# Reading the interface between a minibinder and a UPF0311 protein

The starting design was a 94-residue minibinder that laid several of its strands against the target, UPF0311 protein SAMN05421850_11140 from Alphaproteobacteria.

Target sequence: MDHLKSEFLFEMSAEIEPLQPVGATPAGKRYIAYVRGGTFEGPRLKGRVLPGGGDWVLVRSDRVFQLDVRITLETDDGALIYTTYRGARHGSADVMRRIAAGEPVRADEYYFRTTPYFETGADTYAWLNGIVSVGIGQDRPGGVTYRVHQIL

Starting binder sequence: QDVTVEGTIVYVDDDDGTRMFIFKLRIDGKLAQVVAYVDVDEDDDDDEEETVTDVVAFDEDGNTTKLRLRLLVEKDDDDDDDVDVKILEVEVLN

Backbone model:
């Protein structure tokens, strides 16, 4: 059976600042979104998203919103986890309009997928250093919610 | 709420006649930003059209405000794809 197996890792809510529109460049349309903070919670770890991270977005000519994120997670017991991910987000014009209007849009109405990697020196969470994961994103006003699954 | 427009940043994404605009606002003295997607009917002969769209602004402190924008969409006769958008009216929704 050629079937990937996964296990729910945590849900993360990221709060973002208004976009910094660098605009059209030879690389594409560049936007930078700093992360103000947030929270995450799952069966094995929970805590907050630290401020100071960001997403160096590239909107491609094929309308794919390409994510490039660096953030720090802090667990409730004080461990720091450097988290990076790339991703792709795209959907119909109707979905994007509804997102802009603050209307509810389900995660299965569009494509929003990320590839988080983790790095930590904390022994309690050292198992994160050796995994690959996938996130499912869902836009909301002023932020994004991700459901992150470890690939087994 | 006191909403003023501080500028317009135009970002065009026109694969299917829909264009994305970013507007800078000030809501109760705080900088905020909205993204609006506007359909532009390229077959319409009119140089101007008004449209209404609902958006959510979020400010530098993370507060959100629902707005209704009345927009004037103006085709520029300098080139066939130039479009200007002006906010005619802002209504706070809550």
């Amino acid at each position: 059976m050629d079937h990937l197996k996964s296990e729910f890792l945590f849900e993360m809510s990221a709060e973002i600042e208004p976009l910094q529109p660098v605009g059209a460049t030879p690389a594409g349309k560049r936007y930078i979104a700093y992360v103000r903070g947030g929270t995450f919670e799952g069966p094995r770890l929970k805590g907050r998203v630290l401020p100071g991270g960001g997403d160096w977005v590239l909107v491609r000519s094929d309308r794919v919103f390409q994510l490039d994120v660096r953030i720090t997670l802090e667990t409730d017991d004080g461990a720091l986890i450097y988290t990076t991910y790339r991703g792709a987000r795209h959907g119909s014009a109707d979905v994007m309009r509804r997102i802009a209007a603050g209307e509810p849009v389900r995660a299965d109405e569009y494509y929003f997928r990320t590839t988080p990697y983790f790095e930590t020196g904390a022994d309690t969470y050292a198992w994160l250093n050796g995994i690959v994961s996938v996130g499912i994103g869902q836009d909301r006003p002023g932020g994004v919610t991700y459901r992150v699954h470890q690939i087994l | 709420q006191d909403v003023t427009v501080e500028g317009t940043i135009v970002y065009v994404d026109d694969d299917d006649g829909t264009r994305m605009f970013i507007f800078k606002l000030r809501i109760d003295g705080k900088l905020a930003q909205v993204v609006a997607y506007v359909d532009v009917d390229e077959d319409d002969d009119d140089d101007e059209e008004e449209t209404v769209t609902d958006v959510v602004a979020f400010d530098e402190d993370g507060n959100t405000t629902k707005l209704r924008l009345r927009l004037l969409v103006e085709k520029d006769d300098d080139d066939d794809d130039d479009v200007d958008v002006k906010i005619l009216e802002v209504e706070v929704l809550n």

All structures and outcomes here were computed, with no experimental confirmation.

On the binder's first strand, Tyr11 lay against target Lys29, Tyr31 and Val59, and Asp15 formed a salt bridge with target Arg63. Binder Tyr37 rested on the target helix bearing Met96, Arg97 and Ala100, while binder Val56 made a backbone hydrogen bond with that alanine. Binder Phe58 covered target Ile16, Glu17, Pro18 and Gly142.

Each candidate was made by mutating the reference, the best binder so far.

## The first and fourth strands

Benchmarked against the starting design, Tyr11Met ranked higher for predicted binding and became the reference. Tyrosine had touched target Lys29, Tyr31 and Val59, whereas methionine initially kept only Lys29. A flexible side chain may have fitted more easily than a rigid ring, but the contacts alone did not explain the gain.

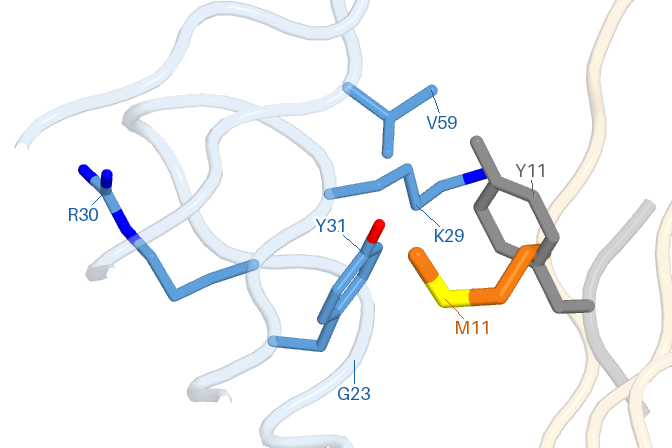
Tyr11Met near target Lys29, Tyr31 and Val59, with the old side chain gray, the new one orange and target residues blue, as in all close-ups. Throughout, dashed lines are the polar contacts of just the one model drawn; the description keeps to bonds found in a majority of the models.

I'd call Phe58His neutral for predicted binding, and the reference stood. On the fourth strand, phenylalanine had spread over target residues Ile16 to Leu19 and Gly142. Histidine kept Pro18 and Gly142 and hydrogen-bonded to the Glu17 backbone, perhaps offsetting the lost nonpolar contact.

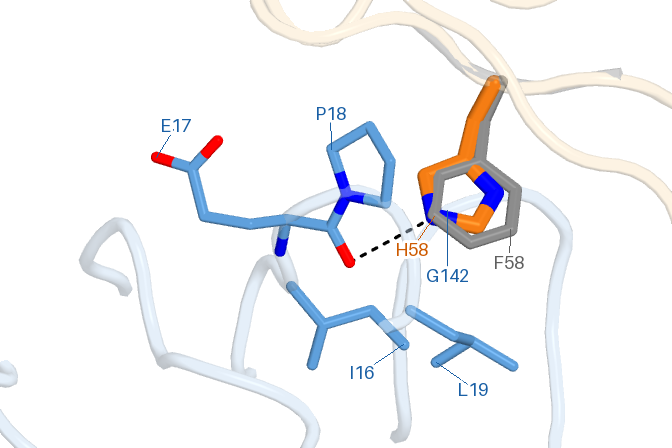
Phe58His beside target Ile16, Glu17, Pro18, Leu19 and Gly142.

For this binder, Asp14Tyr helped predicted binding and was carried forward. The first-strand aspartate had touched only target Arg63; tyrosine kept that contact and reached Ala93 on the helix. Binder Val12 also gained target Arg63 and Phe65, although binder Asp39 lost its salt bridge to target Arg97. The larger ring plausibly covered surface that aspartate could not reach.

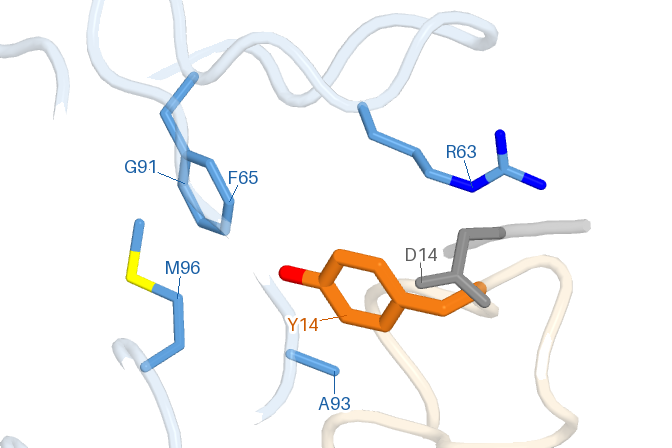
Asp14Tyr among target Arg63, Phe65, Gly91, Ala93 and Met96.

With Met11Glu, Phe58Gln, Asp61Phe and Gly62Thr combined, binding was expected to fall far below the reference. Met11 had lain against target Lys29 and Tyr31, Phe58 had covered the Pro18 region, and binder positions 61 and 62 had grazed target Arg36. The candidate could not be placed reliably. Making two nonpolar contact residues polar may have been costly, but no single mutation could be blamed.

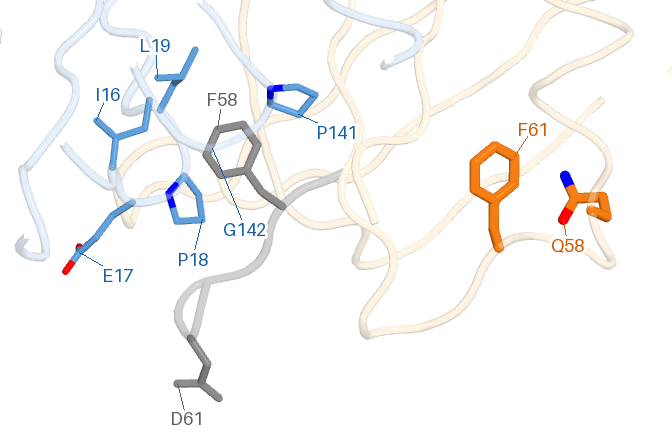
Phe58Gln and Asp61Phe, laid onto the earlier pose, with target Ile16 to Leu19, Pro141 and Gly142.

The predicted consequence of Asp15Gln, Val56Trp and Asp59Val together was a large loss, with no dependable binding arrangement. Glutamine removed the charge that paired with target Arg63, and tryptophan added bulk where valine had met target Ala100 and Pro141. Either could have mattered, as could replacing Asp59, which had only brushed target Pro18.

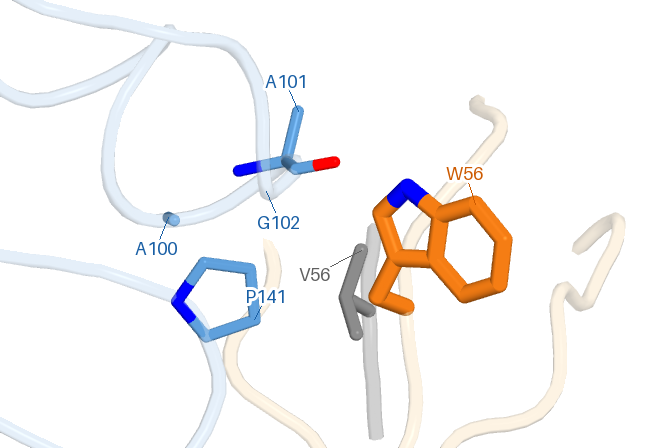
Val56Trp with target Ala100, Ala101, Gly102 and Pro141.

## The target helix and its surroundings

Against the reference, Tyr37Arg ranked far lower for predicted binding. This third-strand tyrosine had rested on target Met96, Arg97 and Ala100, and its replacement left the binder's placement uncertain. Arginine probably suited the site poorly, removing a flat ring and bringing positive charge near Arg97.

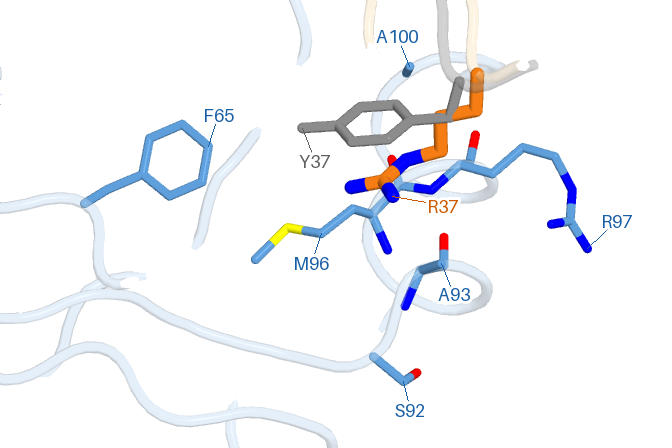
Tyr37Arg, laid onto the earlier pose, near target Met96, Arg97 and Ala100.

I'd count Asp54Leu as a predicted loss for binding. The fourth-strand aspartate had skimmed target Ala101, and leucine made only glancing contact with Ala100 and Ala101. Other contacts shifted in both directions. The cause was unclear, though a hydrophobic side chain offers little where it stays mostly unburied.

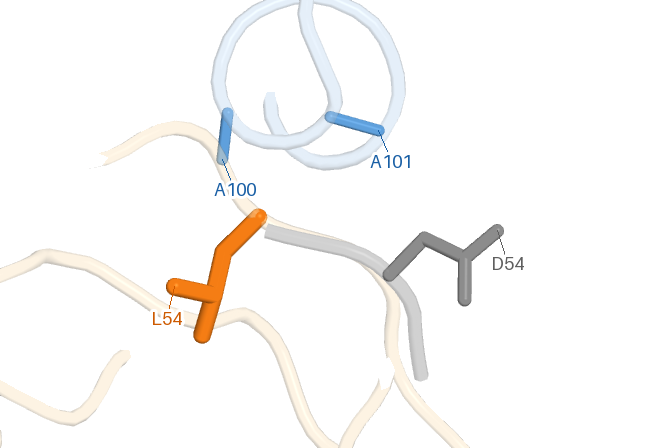
Asp54Leu beside target Ala100 and Ala101, with the old binder laid onto the new pose.

Asp15Glu was binding-neutral in the prediction and was not adopted. Both acids formed the salt bridge with target Arg63, suggesting that this pairing tolerated a longer side chain.

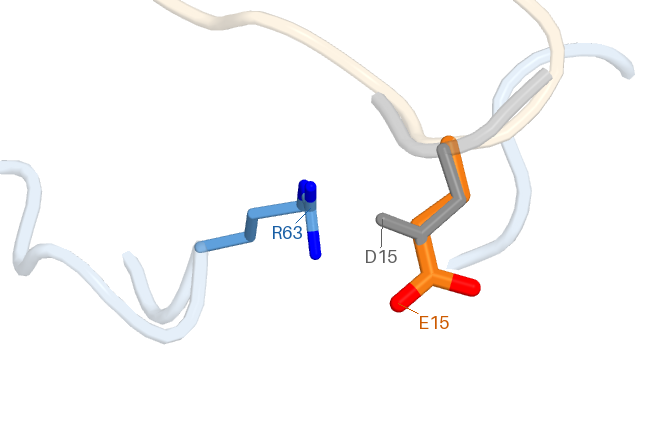
Asp15Glu facing target Arg63.

With Phe58Gly, binding was expected to decrease relative to the reference. The ring's contacts with target Ile16 to Leu19 and Gly142 shrank to a faint touch on Pro18. Since histidine had been tolerated, the position seemed to need a side chain that covered this surface, and glycine has none.

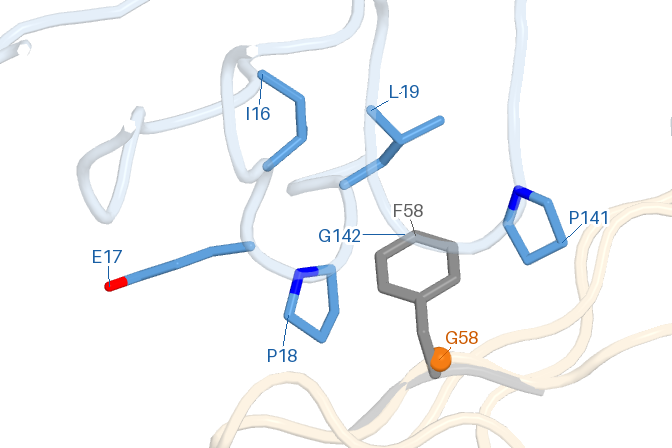
Phe58Gly with target Ile16 to Leu19, Pro141 and Gly142.

The computed effect of Val56Leu on complex formation was a loss. Leucine preserved the backbone hydrogen bond to target Ala100 and the contact with Pro141, and added Gly102. Elsewhere, binder Asp39 regained target Arg97, but binder Val12 and Glu60 lost target Phe65 and Pro18, respectively. The longer side chain may have nudged the binder out of position; valine's branching also suits a strand better.

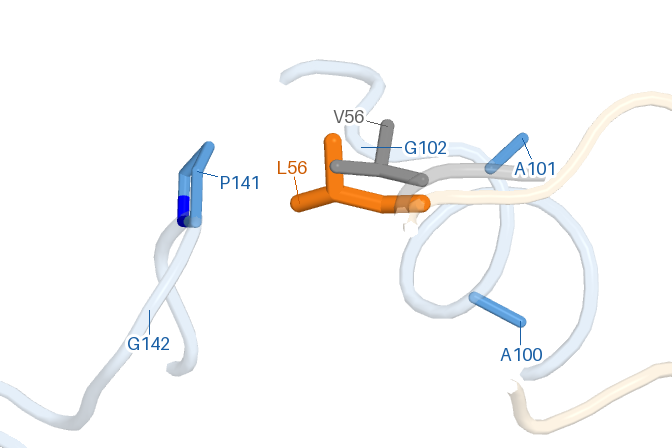
Val56Leu near target Ala100, Gly102 and Pro141.

Compared with the reference, Tyr37Phe ranked lower for predicted binding. Phenylalanine touched the same target residues as tyrosine, Met96, Arg97 and Ala100, and the binder even gained contacts nearby. The missing hydroxyl apparently mattered, although the contacts did not show why.

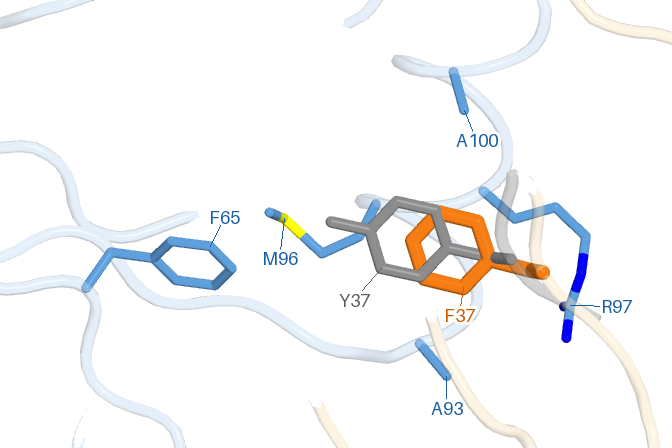
Tyr37Phe against target Met96, Arg97 and Ala100.

## The binder's loop and its neighboring strands

I'd call the pair Glu60Lys and Asp61Glu a predicted winner, and it became the reference. In this binder loop, Glu60 had touched target Pro18, while lysine also reached Glu17, whose negative charge plausibly suited it better. Position 61 still just grazed target Arg36. Farther away, binder Tyr14 gained target Met96 and a hydrogen bond to the Gly91 backbone, while binder Met11 lost target Lys29 and Tyr31. The credit belonged to the pair.

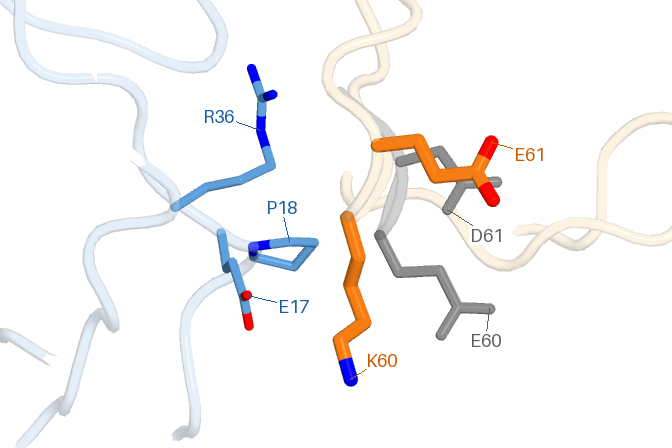
Glu60Lys and Asp61Glu with target Glu17, Pro18 and Arg36.

Together, Val12Gly, Val35Ile, Phe58His and Leu88Ile helped predicted binding, and all were carried forward. Glycine loosened position 12's contact with target Lys29. On the third strand, valine had hardly met target Ala100, whereas isoleucine settled against both Ala100 and Leu19. Histidine gave up target Pro141, kept Glu17, Pro18 and Gly142, and hydrogen-bonded to the Ile16 backbone. Position 88 remained without lasting target contact. Binder Met11 recovered target Lys29, while Tyr14 lost its new contacts. Phe58His alone had been neutral in an earlier background, so the gain could not be assigned to it.

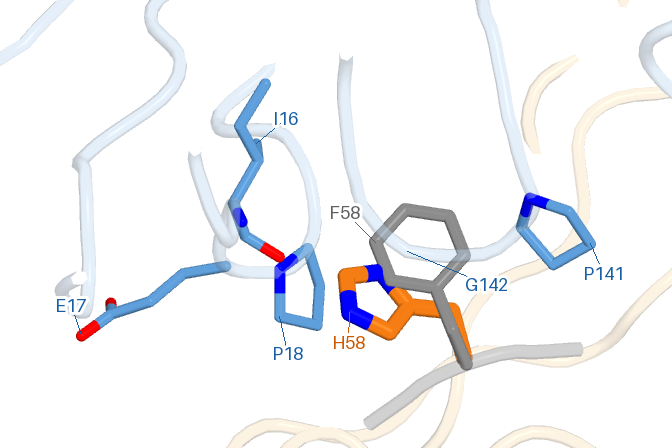
Phe58His near target Ile16, Glu17, Pro18, Pro141 and Gly142.

## The second strand and other positions

With Thr18Leu, Ile22Tyr and Val56Phe, binding was expected to drop sharply, and no trustworthy complex emerged. Binder Thr18 had touched target Ala93, Ile22 had touched target Pro21, and Val56 had hydrogen-bonded to the target Ala100 backbone. Every replacement was larger, so crowding was plausible. This agreed with earlier enlargements at position 56 without isolating the cause.

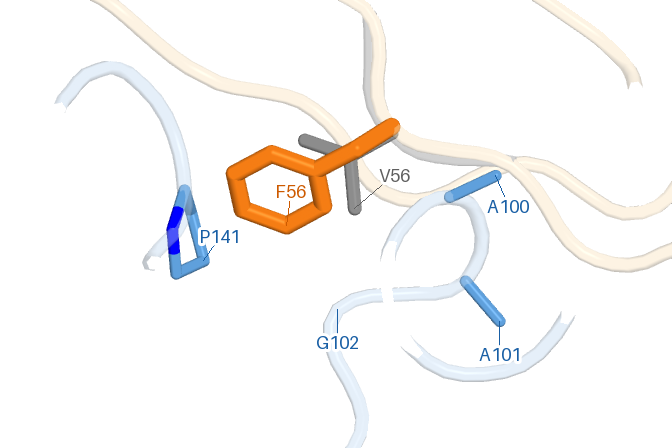
Val56Phe with target Ala100, Ala101, Gly102 and Pro141.

The predicted result of Val10Pro, Thr18Val and Ile27Val was a gain, giving a new reference. Valine matches threonine's shape without the hydroxyl, and it kept the contact with target Ala93, a nonpolar partner. Pro10 lightly met target Tyr31, where valine had made no lasting contact, and position 27 stayed off the interface. Binder Tyr14 recovered target Gly91 and Met96, and Ile22 gained target Leu19, while Met11 and Met20 shed contacts. The individual contributions remained unresolved.

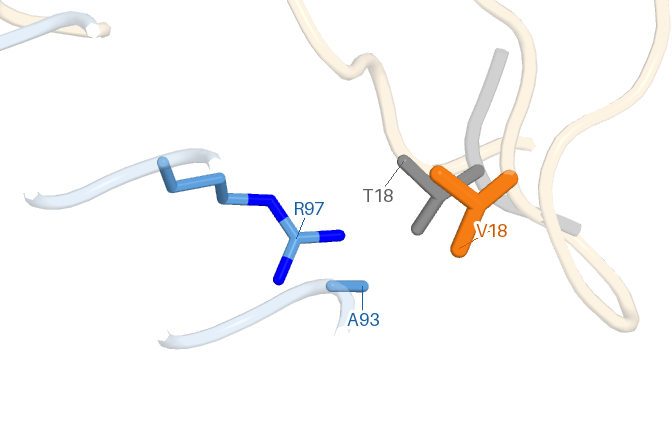
Thr18Val beside target Ala93 and Arg97.

Tried against this reference, Asp15Glu again ranked equally for predicted binding, so aspartate stayed. Glutamate kept the salt bridge with target Arg63 and also touched Ala93, to no evident benefit.

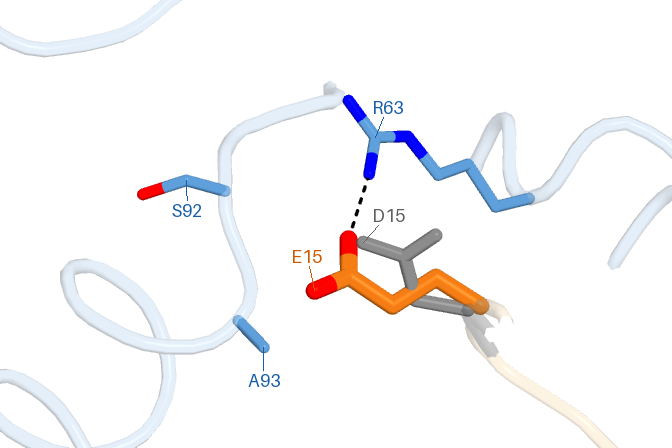
Asp15Glu with target Arg63, Ser92 and Ala93.

## What the target favored

The best design was the reference produced by Val10Pro, Thr18Val and Ile27Val. It also carried Tyr11Met, Val12Gly, Asp14Tyr, Val35Ile, Phe58His, Glu60Lys, Asp61Glu and Leu88Ile. Its predicted binding ranked far above the start, with a confidently modelled interface.

Final binder sequence: QDVTVEGTIPMGDYDDGVRMFIFKLRVDGKLAQVIAYVDVDEDDDDDEEETVTDVVAHDKEGNTTKLRLRLLVEKDDDDDDDVDVKIIEVEVLN

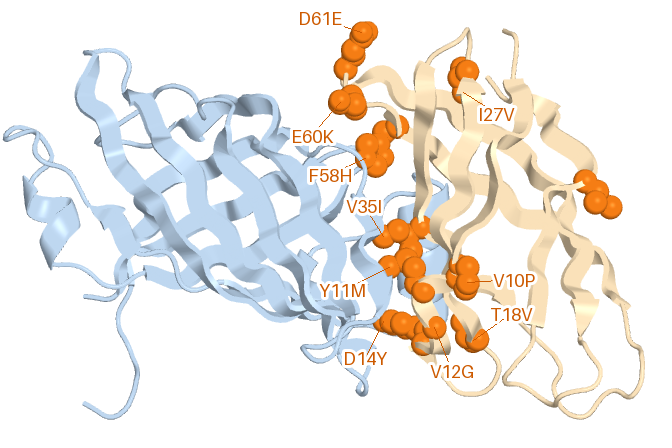
The whole final complex, with the target pale blue, the binder pale orange and side chains that differ from the start as orange spheres.

Along the target helix, the predictions favored tyrosines at binder positions 14 and 37, both ultimately touching target Met96, and compact valine at 56, whose backbone bonded to target Ala100. They favored methionine over tyrosine at 11, near target Lys29 and Tyr31, and accepted either acid at 15, opposite target Arg63. Over target Pro18, position 58 was best served by a ring, either phenylalanine or histidine. Lys60 beside target Glu17, Ile35 against target Leu19 and Val18 against target Ala93 were supported only within combinations.

The predictions argued against arginine or phenylalanine at binder position 37, glycine at 58, leucine at 54 and added bulk at 56. They favored covering the target's nonpolar surface without crowding it, with complementary charges alongside.